# Minibinder recognition of a cyanobacterial L,D-transpeptidase

The target was an L,D-transpeptidase from Cyanophyceae, possibly a single domain of it.

Target sequence: MLTNPSIRRSVMLLCFGAAGLLLAAEWHIMRSRPDPVATPIRPTRVSQLATLLRQSPLPNMVREARLVIRLGPKKLEYYEGETLIKQYDIAVGQADWETPVGHFSVLDLRENPLWKHPITGKAIPTGPENPLGSRWIGFAYDDEYHIGIHGTNQEELVGQAVSHGCVRMRDGEIQELYQKLAIGTPITVSPE

Starting binder: REFSDEEIDALIALAEDDEEIRNMDFMPYDDDDDDSDEAIRRRARRFFRRHPRRLRRLLRKLRQ

All structures and changes in binding were computed, not measured.

## The central loop and helix 3

Should the binder carry Phe26→Thr/Asp30→Tyr/Phe47→Ile, the prediction ran, its affinity would fall sharply. Thr26 and Ile47 kept their predecessors' partners, while Tyr30 traded a salt bridge with target Arg110 for packing and hydrogen bonds. That exchange, or helix 3's reduced contact with target Ile119 and Thr120, may have been costly. The starting binder remained the template, the best design so far.

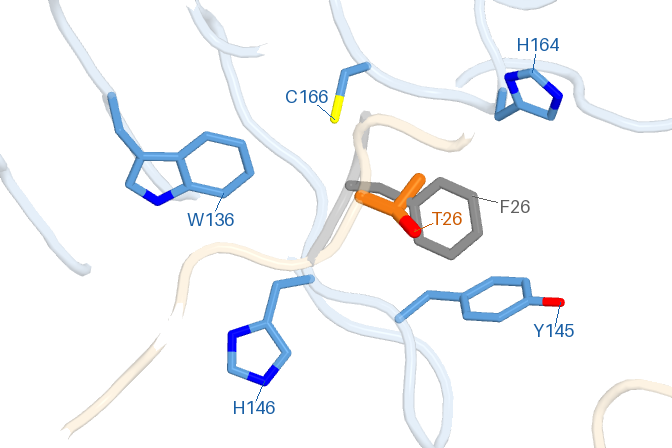
Phe26→Thr beside target Tyr145, His146 and His164, with the old side chain gray, the new orange and target residues blue. Each close-up shows one of several predicted models, with close polar atoms joined by dashes; the discussion ignores those that don't recur across predictions.

Predicted binding after Glu16→Gln/Asp25→Asn/Phe47→Glu/Arg50→His was far weaker. No reliable complex emerged. The replacements removed charges that had paired with target Lys122, Arg168, Asp142 and Asp143, and put a carboxylate where Phe47 had met nonpolar target Pro118 and Ile119, all plausible penalties.

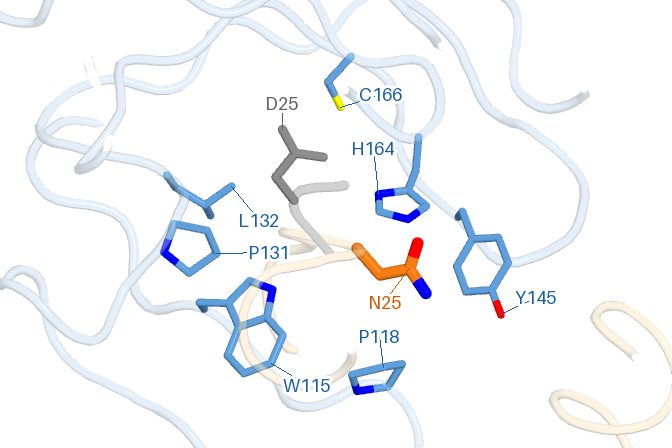
Asp25→Asn near target Pro131, His164 and Cys166.

The computed outcome of Asn23→Gln/Met27→Ile/Tyr29→Ile for target engagement was an improvement. Met27 had only grazed the target, and Tyr29 had lacked a steady partner. Now Ile27 lay against target Leu132 and Trp136, Ile29 met target Tyr141 and Tyr145, and their backbones hydrogen-bonded to those of target His146 and Glu144. Isoleucine favors extended backbones, which probably suited this strand pairing. This design became the template.

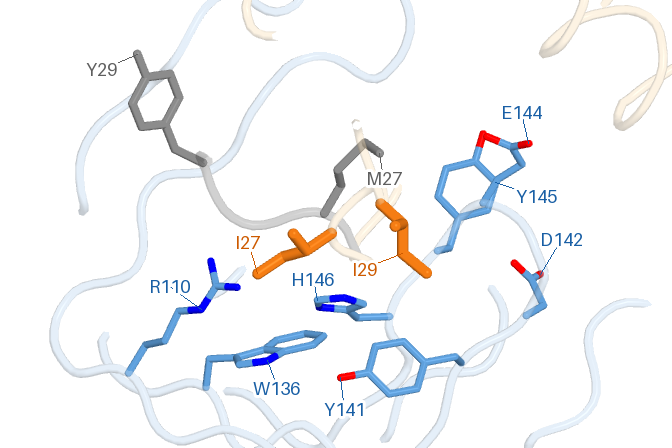
Met27→Ile/Tyr29→Ile beside target Trp136, Tyr141, Glu144 and His146.

With Gln23→Leu/Pro28→Tyr/Ala44→Trp, affinity was expected to drop steeply. The binder could not be placed with confidence. Pro28 had rested against target Tyr145 and Ala44 had lain near target Ile119, so lost loop rigidity or crowding may have contributed.

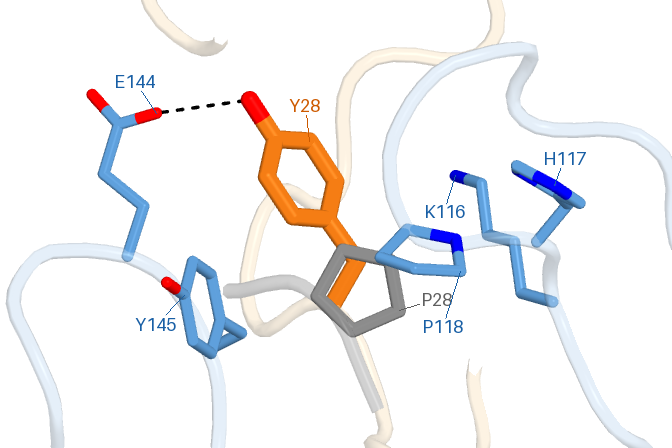
Pro28→Tyr near target Pro118, Glu144 and Tyr145.

## Helix 2 and the adjoining loop

Modelled binding after Ile21→Val/Gln23→Asn/Arg46→Asn was weaker. Val21 still reached target Pro118, and position 23 remained peripheral. Asn46, however, offered target Glu144 only a hydrogen bond where arginine had supplied packing and a salt bridge, a likely source of the loss.

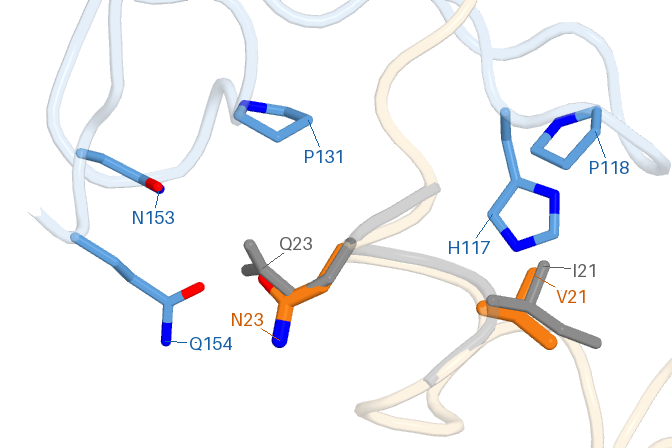
Ile21→Val/Gln23→Asn beside target His117, Pro118 and Gln154.

The predicted outcome of Ile21→Phe/Gln23→Asn/Ile40→Arg/Arg50→Lys was a large loss. Lys50 exchanged target Glu144 for other acidic partners. Arg40 scarcely reached target Ile119 and Thr120, which isoleucine had covered, and binder Ile12, Ala15 and Arg43 lost contacts along the same stretch, suggesting a poorer fit around that loop.

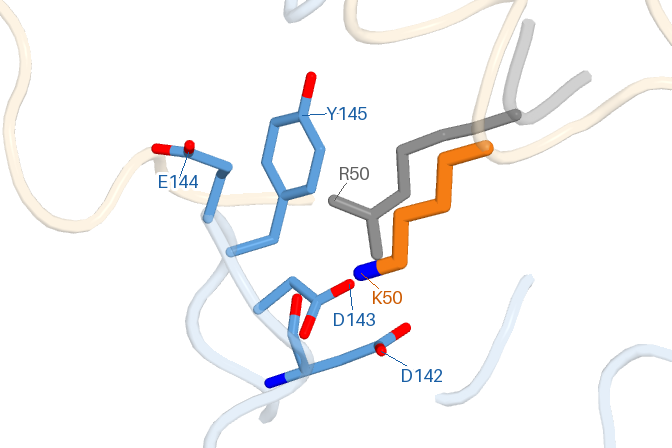
Arg50→Lys beside target Asp142, Asp143 and Glu144.

Were the binder to carry Met24→Arg/Ile29→Phe/His51→Leu, its computed affinity would fall greatly. Arg24 added a hydrogen bond to target His164, Phe29 kept the backbone pairing with target Glu144, and Leu51 still met target Trp97. These contacts did not explain the decline.

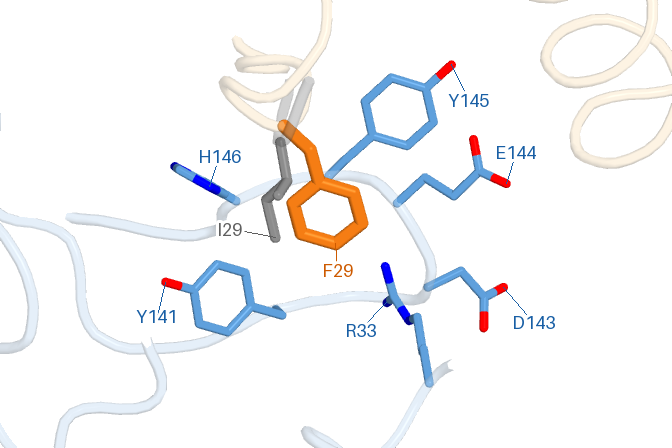
Ile29→Phe beside target Tyr141, Glu144 and His146.

Predicted binding after Ile12→Val/Met24→Gln/Phe26→Ala/Arg54→Ile was stronger. Gln24 gained contact with target Pro118 and a hydrogen bond to target His164, a partner that positions 26 and 54 relinquished. Binder Asp25 newly reached target Cys166. The smaller Ala26 may have let the loop settle differently, though its contribution was not isolated. All four replacements were carried forward.

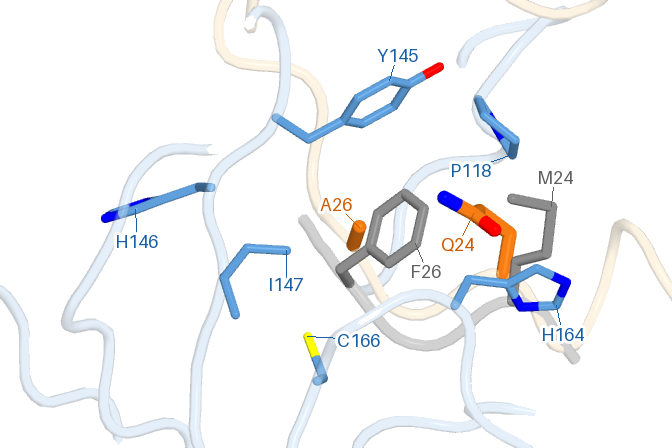
Met24→Gln/Phe26→Ala beside target Pro118, Tyr145 and His164.

## The rim and the core

The modelled outcome of Glu19→Pro/Asp35→Gln/Lys61→Arg was an improvement. None of these positions touched the target appreciably before or after. The binder shifted, however, letting its Arg53 pair with target Asp96 and its Ile54 meet target Trp97, so the benefit was probably indirect. This design became the template.

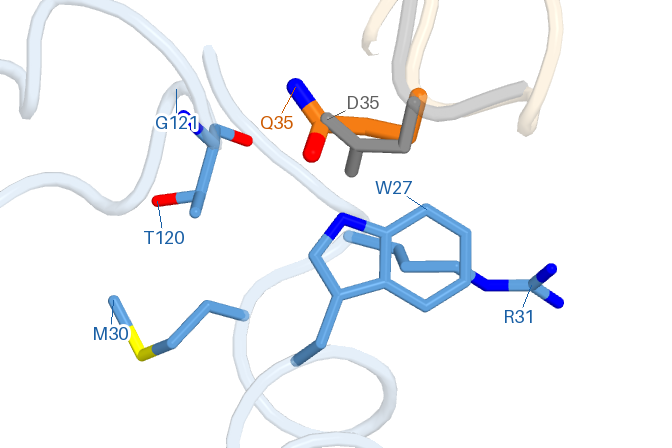
Asp35→Gln near target Thr120 and Gly121.

With Ala15→Met/Gln23→Phe/Ala26→Asn/Asp33→His, affinity was predicted to fall sharply. Phe23 lacked glutamine's hydrogen bonds to target Asn153 and Arg168, and as the binder moved, positions 15 and 16 lost theirs to target His117. New loop contacts apparently could not compensate.

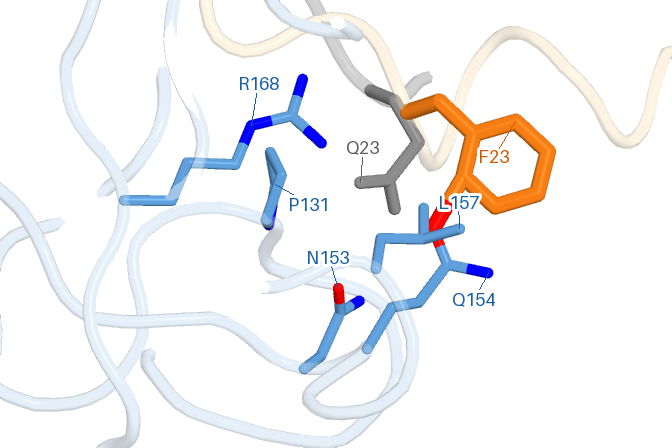
Gln23→Phe beside target Asn153, Gln154 and Arg168.

Computed binding after Asp37→Pro/Phe47→Leu was about the same. Position 37 stayed out of steady contact, while leucine covered target Pro118 and Ile119 as phenylalanine had, suggesting that an aromatic ring was dispensable there. The template was unchanged.

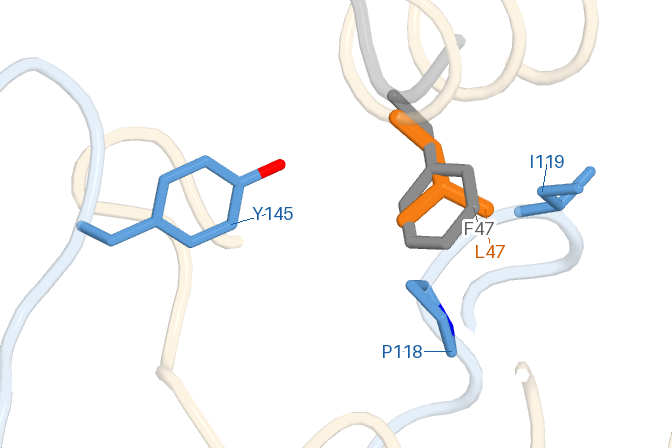
Phe47→Leu beside target Pro118, Ile119 and Tyr145.

The predicted outcome of Ala26→Trp/Arg50→Lys for engagement was a loss. Trp26 added contacts with target Trp97 and His164, and Lys50 kept the salt bridge to target Asp142. Yet hydrogen bonds disappeared from binder positions 23 and 50, perhaps outweighing the extra packing.

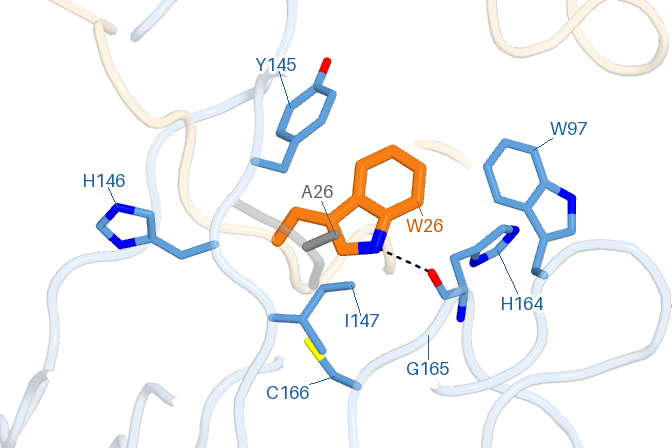
Ala26→Trp beside target Trp97, Tyr145 and His164.

## The strand edge and helix 4

Were the binder to carry Glu16→Asp/Gln23→Asn/Ile27→Ala/Ile29→Tyr, its modelled affinity would drop steeply. Ala27 lost contact with target Trp136, Tyr29 moved toward target Leu114, and the backbone pairing with target Glu144 and His146 vanished. The shorter Asn23 also lost glutamine's hydrogen bonds. A salt bridge from Asp16 to target Lys122 was apparently insufficient compensation.

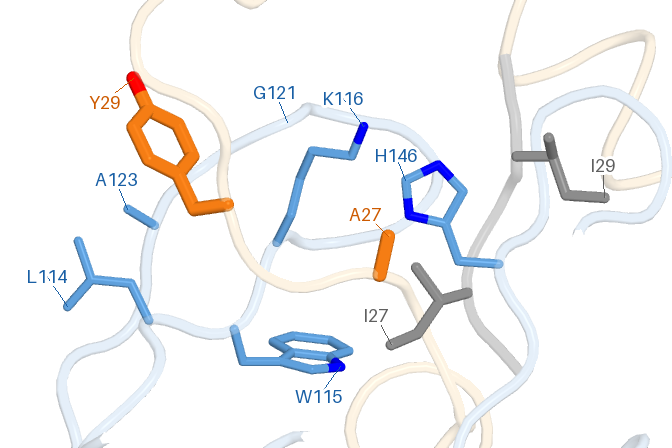
Ile27→Ala/Ile29→Tyr near target Leu114, Lys116 and His146.

Predicted binding after Arg1→Tyr/Arg53→Ile/Arg63→Gln was weaker. Positions 1 and 63 had no steady partners in either design. Arg53 had hydrogen-bonded to target Gln94 and Ala95, paired with target Asp96 and lain against target Trp97. Isoleucine did none of this, making it the likeliest cause.

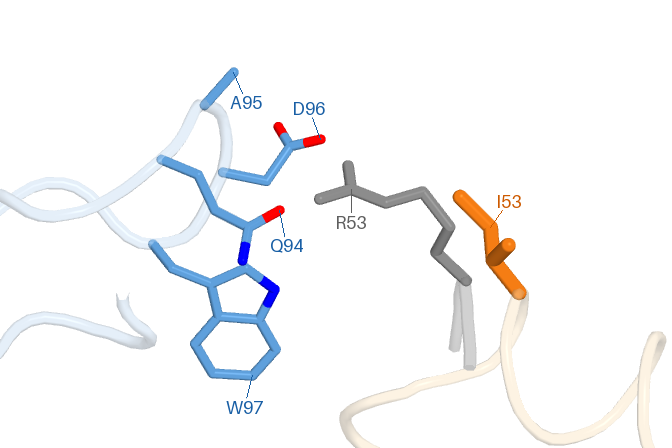
Arg53→Ile beside target Gln94, Ala95, Asp96 and Trp97.

The computed outcome of Gln23→Asn/Ile27→Pro/Ile29→Tyr/Gln35→Asp was a large loss. Pro27, which has no backbone amide hydrogen to donate, no longer hydrogen-bonded to target His146. Tyr29 again migrated toward target Leu114, and Asn23 again fell short of glutamine's partners. The recurrence suggested that the strand pairing helped position the whole loop.

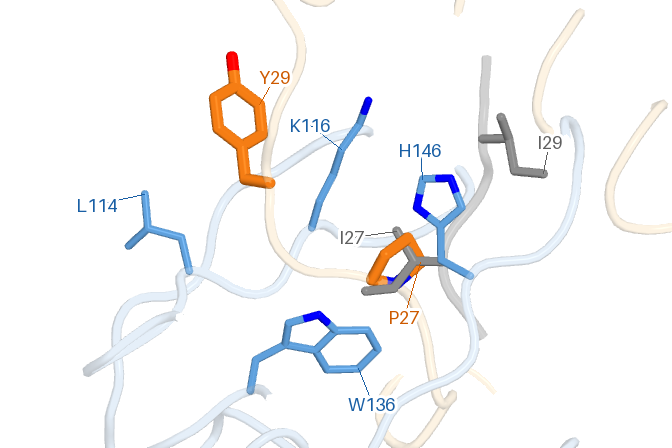
Ile27→Pro/Ile29→Tyr near target Leu114, Trp136 and His146.

## Around target Trp115 and His164

With Arg22→His/Gln24→Asn, affinity was expected to rise. His22 kept arginine's contact with target Trp115 and added a hydrogen bond to the backbone of target Glu129. Asn24 preserved glutamine's interactions, while binder Asp25 and Ala26 gained contacts with target His164, perhaps because the shorter amide drew the loop closer. Both replacements entered the template.

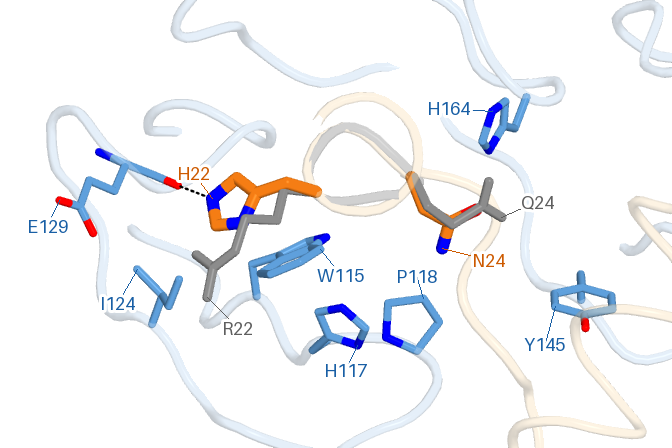
Arg22→His/Gln24→Asn beside target Trp115, Glu129 and His164.

Modelled binding after Asp25→Ser/Arg43→Tyr/Ala44→Arg was far weaker. No dependable arrangement was found. Asp25 had engaged target His150, His164, Cys166 and Arg168, while Arg43 and Ala44 had lain against target Ile119. Losing the carboxylate or crowding that nonpolar contact could each have been responsible.

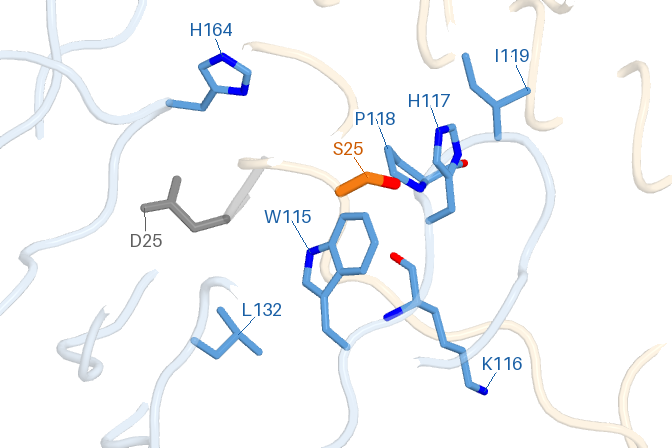
Asp25→Ser near target Trp115, Leu132 and His164.

## The whole interface

The best design was the template that included Arg22→His/Gln24→Asn. It was predicted to bind far better than the starting binder, through a confidently modelled interface.

Final binder: REFSDEEIDALVALAEDDPEIHQNDAIPIDDDDDQSDEAIRRRARRFFRRHPRILRRLLRRLRQ

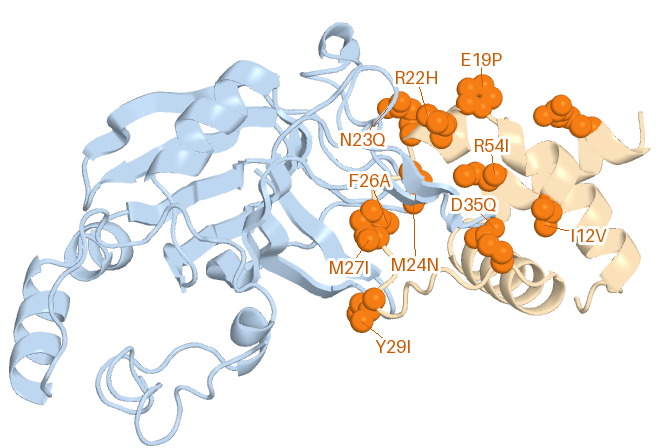
The final complex, with the target pale blue, the binder pale orange and side chains differing from the start as orange spheres.

Because replacements always came in groups, preferences at single positions remained inferences. In and around the binder's central loop, the predictions favored Ile27 and Ile29, pairing backbones with target His146 and Glu144 while covering aromatic side chains. They also favored an acidic Asp25 facing target Arg168, a small Ala26, and hydrogen-bonding residues at 22 to 24, with glutamine's reach at 23.

On the helices, they favored nonpolar side chains at binder positions 12, 21, 44, 47 and 48 around target Pro118 and Ile119, with phenylalanine or leucine at 47. Arginines at binder positions 46, 50 and 53 suited target Glu144, Asp142 and Asp96.

The changes to avoid, by these predictions, were neutralizing binder Asp25, removing those arginines, disrupting the strand pairing, and introducing charge or bulk into the nonpolar cluster around target Ile119.